The target here was human deoxyuridine 5'-triphosphate nucleotidohydrolase, or dUTPase, the enzyme that breaks down dUTP and so helps keep uracil out of DNA. The binder was a nanobody, a single antibody domain that reaches its target mostly through three loops, CDR1, CDR2 and CDR3. Every structure and every outcome described below was computed; nothing was measured at the bench.

Target sequence: MPGNKDLRTLLKFTRLTDNAFPPVKGSDRAAGFDLKSAYDYKVPAKGKELVKTDLQIELPTGCYGRVAPRSGLAVKNFIDVGAGVIDEDYRGNVGVVLFNHSDQDFVVKKGDRIAQLICEVIFHPDLLEVENLTETKRANGGFGSTGTQ

Starting nanobody: QVQLVESGGGLVQPGGSLRLSCAASGSIFREYSMGWYRQAPGKQRELVAHISRTDITNYADSVKGRFTISRDNAKNTVYLQMNSLKPEDTAVYYCNEGSGYGGYSGGGYGDGYDSWGQGTQVTVSS

Computed backbone of the complex, before any changes:
Amino acid sequence: MPGNKDLRTLLKFTRLTDNAFPPVKGSDRAAGFDLKSAYDYKVPAKGKELVKTDLQIELPTGCYGRVAPRSGLAVKNFIDVGAGVIDEDYRGNVGVVLFNHSDQDFVVKKGDRIAQLICEVIFHPDLLEVENLTETKRANGGFGSTGTQ
Amino acid sequence: QVQLVESGGGLVQPGGSLRLSCAASGSIFREYSMGWYRQAPGKQRELVAHISRTDITNYADSVKGRFTISRDNAKNTVYLQMNSLKPEDTAVYYCNEGSGYGGYSGGGYGDGYDSWGQGTQVTVSS
Repeated sequence: MPGNKDLRTLLKFTRLTDNAFPPVKGSDRAAGFDLKSAYDYKVPAKGKELVKTDLQIELPTGCYGRVAPRSGLAVKNFIDVGAGVIDEDYRGNVGVVLFNHSDQDFVVKKGDRIAQLICEVIFHPDLLEVENLTETKRANGGFGSTGTQ
Repeated sequence: QVQLVESGGGLVQPGGSLRLSCAASGSIFREYSMGWYRQAPGKQRELVAHISRTDITNYADSVKGRFTISRDNAKNTVYLQMNSLKPEDTAVYYCNEGSGYGGYSGGGYGDGYDSWGQGTQVTVSS
């Protein structure tokens, strides 16, 4: 641990089987890591499939993992990602739920990039029930213009 | 949690055949992919065969043409037919299901990572 980067900034992973592919950044500043399918699948037209990566991950402290669509697949192939919230303490096989909104079956080959994983910092607030919320000054220029502006 | 019970292993001569069975219980079996994996002493567990929810199959190169994976959703069972067995096929064989979306907030399904069973021994020896 000493001499390493801040542990908060590391995404740790293991390969659960020899079929897994490491996560890959597409560029130095990409928002997420590309996730690759460990197996061949067919996502039926208007249907769904759970695509295994055979990866186990340890998210940085204070992050959850968001499994997000790849823009090309969304735009060109009508592929959406369902669920997609990985809790910080999850240690199972990272799966990708693909929805296919098109009329054509979508073929997934082993090693295909099927989603991206983004580590997102979030708060974990305690809940407090109150009778009233504080008032705010609303800047909502889409509502109620004034006659002087 | 899903329970997976492997059976059908045994001692067989080179060139022989075995059929492995994996019975699953307690979950929505038909919604998941299933796989057969093997581990020989001193080696890492490796994929043997995988079948998707829609019956798309995947095989390790070392077993292509000799092994066939299939599933029977009515019986919640996946099979591995192993033909032309070789001494290098000797291993403990495990089945596993792909429920890897578990662990999301509110997710109730296991992923099988911690659920590897005892397996079934296959020994190919003259």

Residues are numbered sequentially along each chain as shown. In the starting model, CDR1 placed Glu31 in a salt bridge with the target's Lys48. CDR2 lay along a target strand and its neighboring loop: His50 and Ser52 packed against Tyr41, Thr54 against Pro44, and Ile56 against Asp40, Tyr41 and Lys42, while Asn58 packed on Tyr39 and hydrogen-bonded to the backbone of Asp40. Arg53 paired with Glu49 but also sat close to Lys48, a like charge. CDR3 covered the rest, with Tyr101 against Leu50 and Val97, and Tyr104 against a patch running from Ala83 to Ile86. From the framework, Tyr37 packed on Thr17 and hydrogen-bonded to Tyr39.

Each step below altered the current lead, and its changes were carried forward only if the new version was predicted to be better.

## Step 1: Thr54Ser/Gly103Arg/Tyr104Asn

This step put Thr54Ser in CDR2 together with Gly103Arg and Tyr104Asn in CDR3. The variant underperformed in silico, so the starting design remained the current lead. Before the changes, Thr54 packed on Pro44, Gly103 lightly touched Asp87 and Tyr90, and Tyr104 filled its patch and hydrogen-bonded to the backbone of Gly95. The model gave no trustworthy placement for the variant, so its contacts could not explain the result, and the three changes could not be told apart.

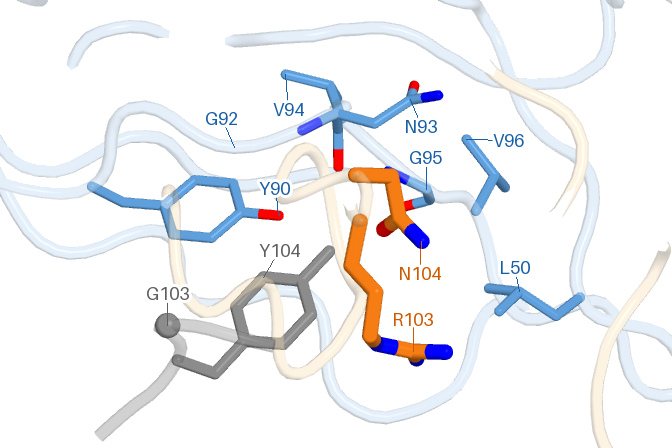
Gly103Arg and Tyr104Asn laid onto the earlier design's pose, with the old side chains gray, the new ones orange and target residues including Leu50, Tyr90 and Asn93 blue. Dashes in these pictures mark polar contacts in a single prediction; the description keeps to bonds found in a majority of the models.

## Step 2: Tyr101Thr/Gly103Thr/Tyr104His

Three CDR3 changes came together here: Tyr101Thr, Gly103Thr and Tyr104His. Computed binding went up, and the variant became the current lead. The contacts did not make the reason obvious. Thr101 only brushed Leu50 and Val97, where Tyr101 had packed; the broad packing of Tyr104 was gone; and Tyr113 no longer packed on the target's Leu16. In return, the backbone of His104 hydrogen-bonded to Asp87, and Thr103 made light contact with Val85, Asp87 and Tyr90. Losing two tyrosine contacts was evidently tolerable in this combination.

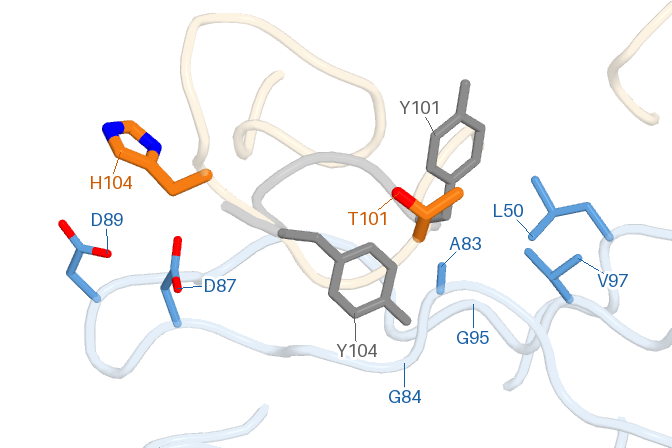
Tyr101Thr and Tyr104His near the target's Leu50, Asp87 and Val97.

## Step 3: Glu31Leu/Thr54Ser

Glu31Leu in CDR1 was joined by Thr54Ser in CDR2. The pair was far inferior by the score, and the current lead stayed. Glu31 had held a salt bridge with Lys48, which an uncharged leucine cannot make; that loss probably mattered. Thr54Ser was a subtler change, trimming a side chain that packed on Pro44. Without a reliable pose, its share of the drop stayed unknown.

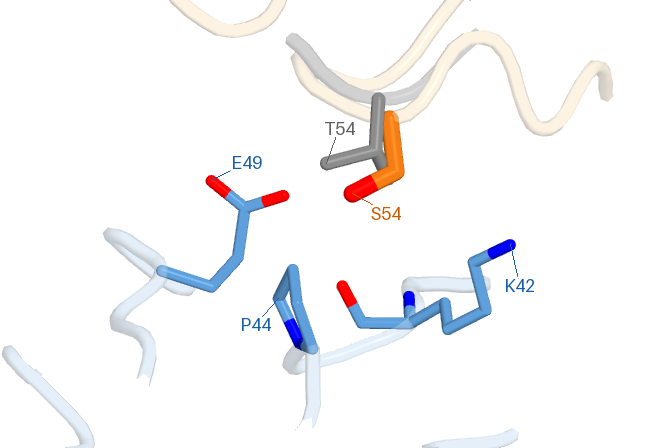
Thr54Ser laid onto the earlier design's pose, near the target's Lys42, Pro44 and Glu49.

## Step 4: Glu31Leu/Ser33Gly

Glu31Leu returned, this time with Ser33Gly, also in CDR1. Together they were expected to hurt binding badly, and the current lead did not change. Ser33 had only grazed Tyr41 and Lys52, whereas Glu31 again gave up its charge pairing with Lys48. That made Glu31Leu the likelier culprit, but no variant tested it alone, and this one had no dependable pose.

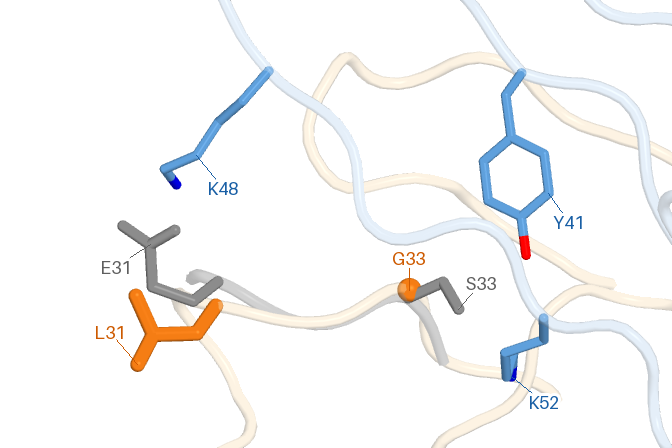
Glu31Leu and Ser33Gly laid onto the earlier design's pose, near the target's Tyr41, Lys48 and Lys52.

## Step 5: Ile56Val

Ile56Val was a single change in CDR2, swapping one greasy side chain for a slightly smaller one. Computed binding hardly moved, and the current lead was kept. Val56 packed against Asp40, Tyr41 and Lys42 just as Ile56 had. The two residues are so alike in character that this site probably registered little difference.

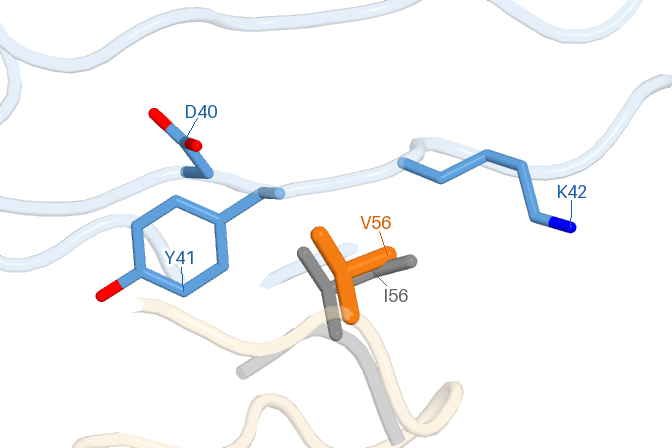
Ile56Val near the target's Asp40, Tyr41 and Lys42.

## Step 6: Thr54Arg

Thr54Arg tested CDR2 position 54 by itself. It underperformed by a wide margin in silico, leaving the current lead in place. Thr54 is small and had packed on Pro44. Arginine is much longer and carries a positive charge, for which proline offers no partner, so the swap was probably a poor match in both size and charge. The model did not settle on a confident position for it.

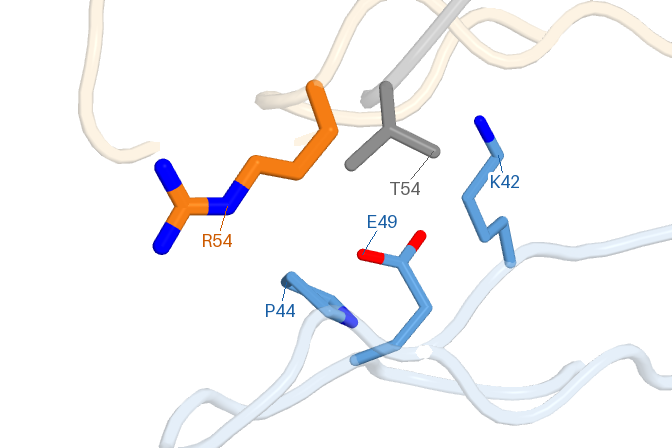
Thr54Arg near the target's Lys42, Pro44 and Glu49.

## Step 7: Asn58Phe/Gly102Asn

This step combined Asn58Phe at the end of CDR2 with Gly102Asn in CDR3. The variant was far inferior by the score, and the current lead held. Asn58 had packed on Tyr39 and Asp40 and hydrogen-bonded to both the backbone and the side chain of Asp40. Phenylalanine's side chain cannot form such bonds, a likely part of the loss. Gly102 had shared a backbone-to-backbone hydrogen bond with Asp87, but with no reliable pose, its contribution could not be separated.

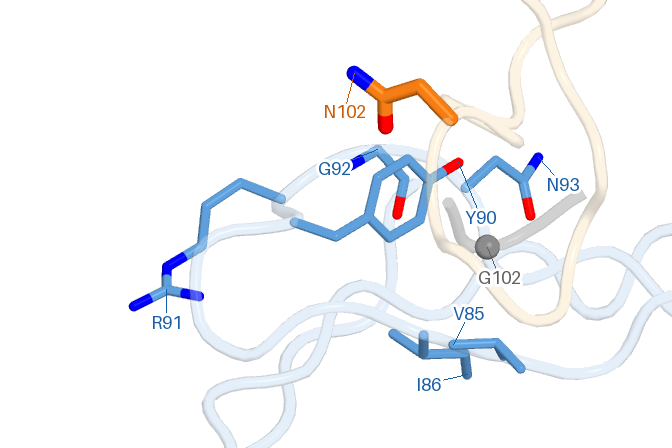
Gly102Asn laid onto the earlier design's pose, near target residues including Val85, Tyr90 and Asn93.

## Step 8: Thr54Asn/Gly110Arg

Thr54Asn in CDR2 came with Gly110Arg in CDR3. Computed binding went down sharply, so the current lead was unchanged. Thr54 had packed on Pro44, and asparagine, being more polar, probably suited that proline less well. Gly110 had made no steady contact with the target, so nothing in the earlier interface showed what arginine there would do. The variant's own pose was too uncertain to help.

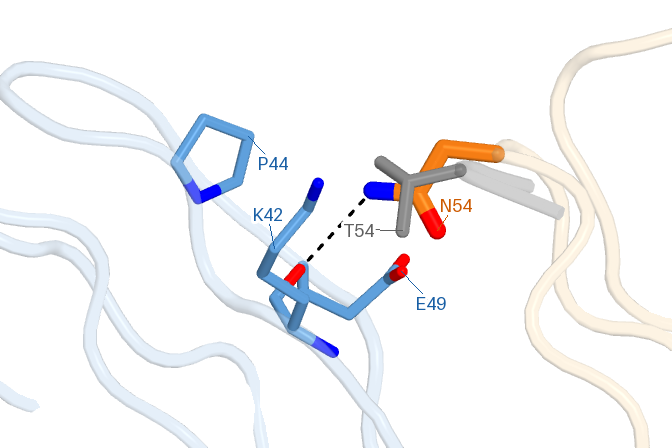
Thr54Asn near the target's Lys42, Pro44 and Glu49.

## Step 9: Ser99Arg/His104Tyr

Both changes fell in CDR3: Ser99Arg, and His104Tyr, which restored the starting residue at 104. The variant outperformed the current lead by a wide margin in silico and replaced it. Arg99 itself only grazed Leu50, and Tyr104 kept the backbone hydrogen bond to Asp87 that His104 had made. The clearer gains were nearby: Thr103 hydrogen-bonded to Asp87, the backbone of Gly112 bonded to Tyr90, and Tyr113 packed on Tyr90. These may have outweighed the loss of the salt bridge between Arg53 and Glu49, though neither change can be credited alone.

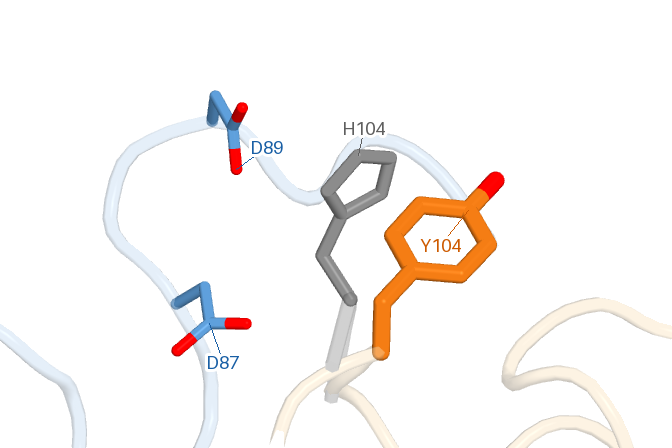
His104Tyr near the target's Asp87 and Asp89.

## Step 10: Asn58Ile

Asn58Ile stood alone in CDR2. It was expected to hurt binding severely, and the current lead stayed as it was. Asn58 had packed on Tyr39 and Asp40 while hydrogen-bonding to Asp40 through its side chain. Isoleucine is greasy and cannot make those bonds, which probably explains much of the drop. Its modelled placement was not reliable enough to show more.

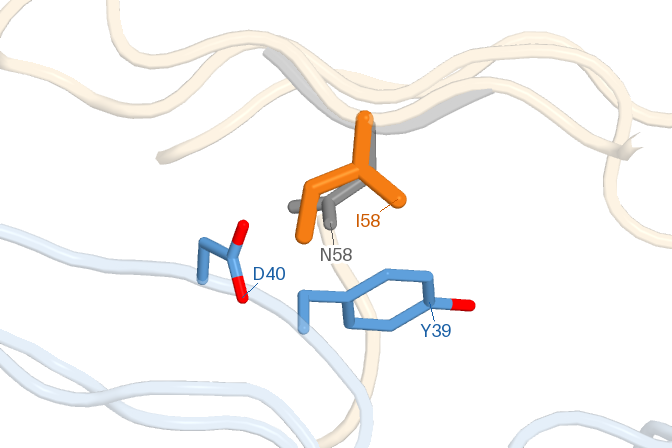
Asn58Ile laid onto the earlier design's pose, near the target's Tyr39 and Asp40.

## Step 11: Ser52Glu

Ser52Glu replaced a small, neutral CDR2 residue with a larger, negatively charged one. It was far inferior by the score, and the current lead remained. Ser52 had packed on Tyr41. Neighboring CDR2 residues touched the target's Asp40 and Glu49, so a further negative charge was probably unwelcome in this area. No confident pose emerged to test that idea.

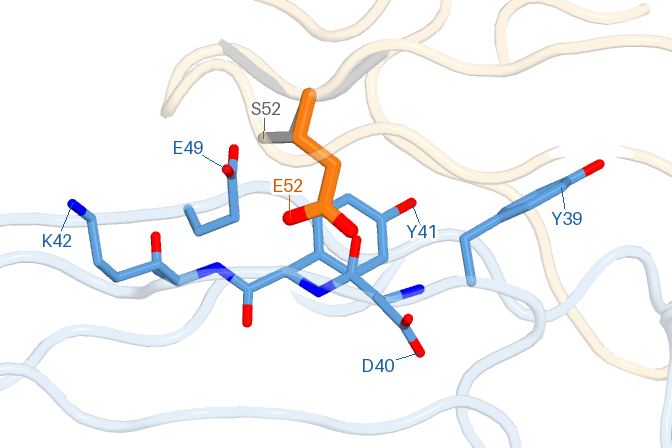
Ser52Glu laid onto the earlier design's pose, near target residues including Asp40, Tyr41 and Glu49.

## Step 12: Gly98Gln

Gly98Gln gave the start of CDR3 a side chain where there had been none. The change was expected to help, and the variant became the current lead. Gly98 had only skimmed Leu50 and Lys52; Gln98 packed on Lys52. That added contact probably made up for the loss of the hydrogen bond from Gly112's backbone to Tyr90.

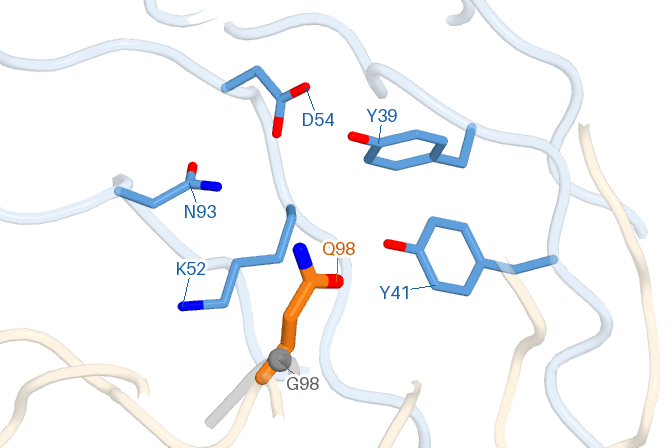
Gly98Gln near target residues including Tyr41, Lys52 and Asp54.

## Step 13: Ser33Met

Ser33Met placed a much larger side chain in CDR1. Computed binding fell steeply, and the current lead was retained. Met33 did pack on Tyr41, and Arg53 regained its salt bridge with Glu49. But Tyr37 lost both its packing on Thr17 and its hydrogen bond to Tyr39, and His50 no longer packed on Tyr41. The bulkier methionine probably disturbed more than it added.

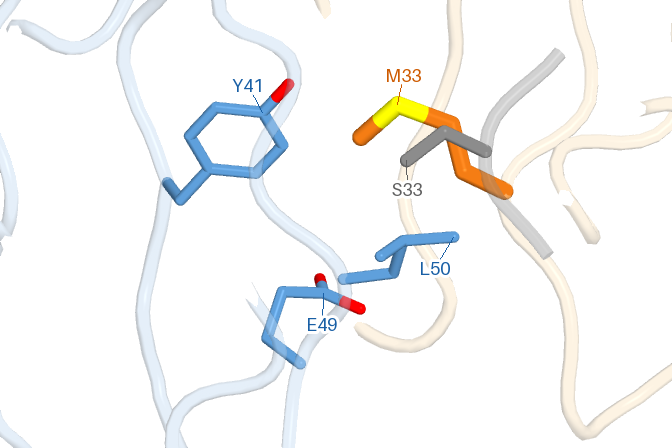
Ser33Met near the target's Tyr41, Glu49 and Leu50.

## Step 14: Arg53Ser/Arg99Gly

Arg53Ser in CDR2 was paired with Arg99Gly in CDR3. The variant was inferior by the score, and the current lead stood. Arg53 had hydrogen-bonded to the backbone of Lys48 and packed on Lys48 and Glu49; the shorter Ser53 kept only a hydrogen bond to Glu49. Position 99 grazed Leu50 either way. The lost reach of Arg53 was the more visible difference, but the two changes were never separated. Tyr37 also stopped packing on Thr17.

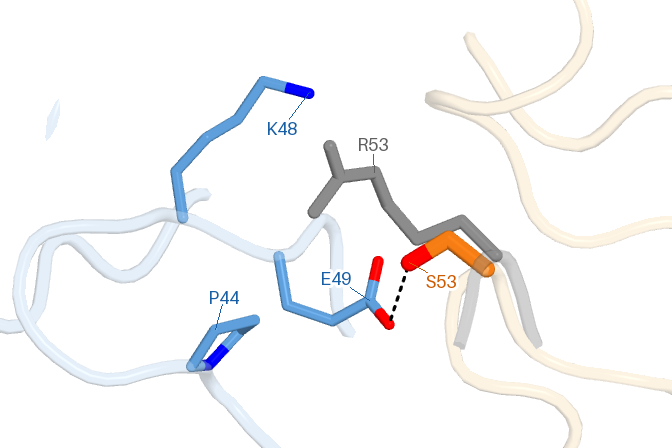
Arg53Ser near the target's Pro44, Lys48 and Glu49.

## Step 15: His50Tyr/Gly102Ile

His50Tyr in CDR2 was combined with Gly102Ile in CDR3. Together they underperformed heavily in silico, and the current lead was not replaced. His50 had packed on Tyr39 and Tyr41. Tyrosine is also aromatic but larger, so size may have been the problem there. Isoleucine likewise added bulk at Gly102, which had shared a backbone-to-backbone hydrogen bond with Asp87. The uncertain pose left the blame undivided.

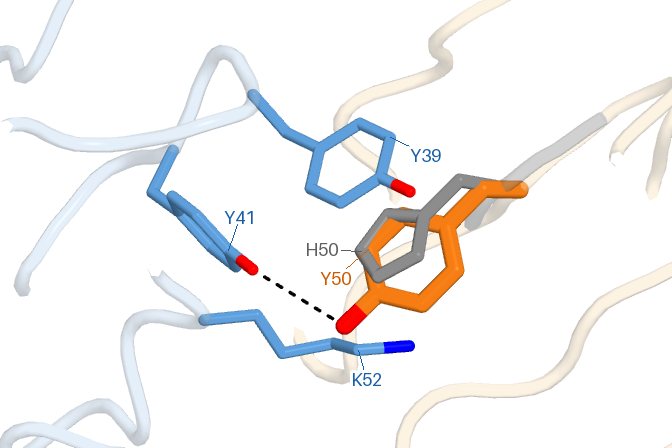
His50Tyr near the target's Tyr39, Tyr41 and Lys52.

## What this target wants

The best design overall was the lead from step 12. It differed from the start by Gly98Gln, Ser99Arg, Tyr101Thr and Gly103Thr, and was predicted to bind far better.

Final nanobody: QVQLVESGGGLVQPGGSLRLSCAASGSIFREYSMGWYRQAPGKQRELVAHISRTDITNYADSVKGRFTISRDNAKNTVYLQMNSLKPEDTAVYYCNEQRGTGTYSGGGYGDGYDSWGQGTQVTVSS

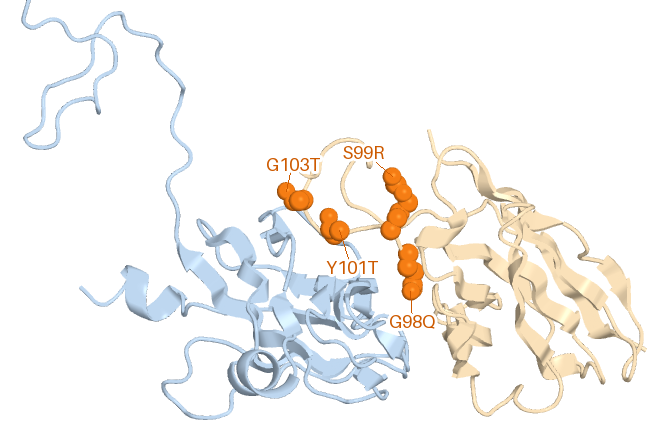
The whole final complex, with the target pale blue, the binder pale orange and the side chains that differ from the start shown as orange spheres.

The predictions favored a CDR2 that stayed close to its starting form. Asn58 needed to remain a polar side chain able to hydrogen-bond to the target's Asp40; isoleucine alone was enough to spoil it. Position 54 favored a small threonine against Pro44: arginine failed alone, while serine and asparagine failed only in company. Position 52 favored a small, neutral residue over glutamate, and position 56 a greasy one, with isoleucine and valine nearly interchangeable. Arg53 and His50 also looked worth keeping, though each was tested only alongside another change.

In CDR1, the predictions favored a negative charge at 31 to face Lys48, although leucine there was never tried alone. Position 33 favored serine over the bulkier methionine.

CDR3 had the most room for improvement. Glutamine at 98, packing on Lys52, was the one gain isolated to a single change. Threonine at 101 and 103 and arginine at 99 arrived in successful combinations, so their separate worth is unknown. Gly102 seemed best left alone, since both versions that replaced it fared badly, but each carried a second change. At 104, tyrosine and histidine both appeared in improved designs, each with a backbone hydrogen bond to Asp87.

The things to avoid, by these predictions, are bulk at position 33, a negative charge at 52, a long charged side chain at 54, and a greasy replacement for Asn58.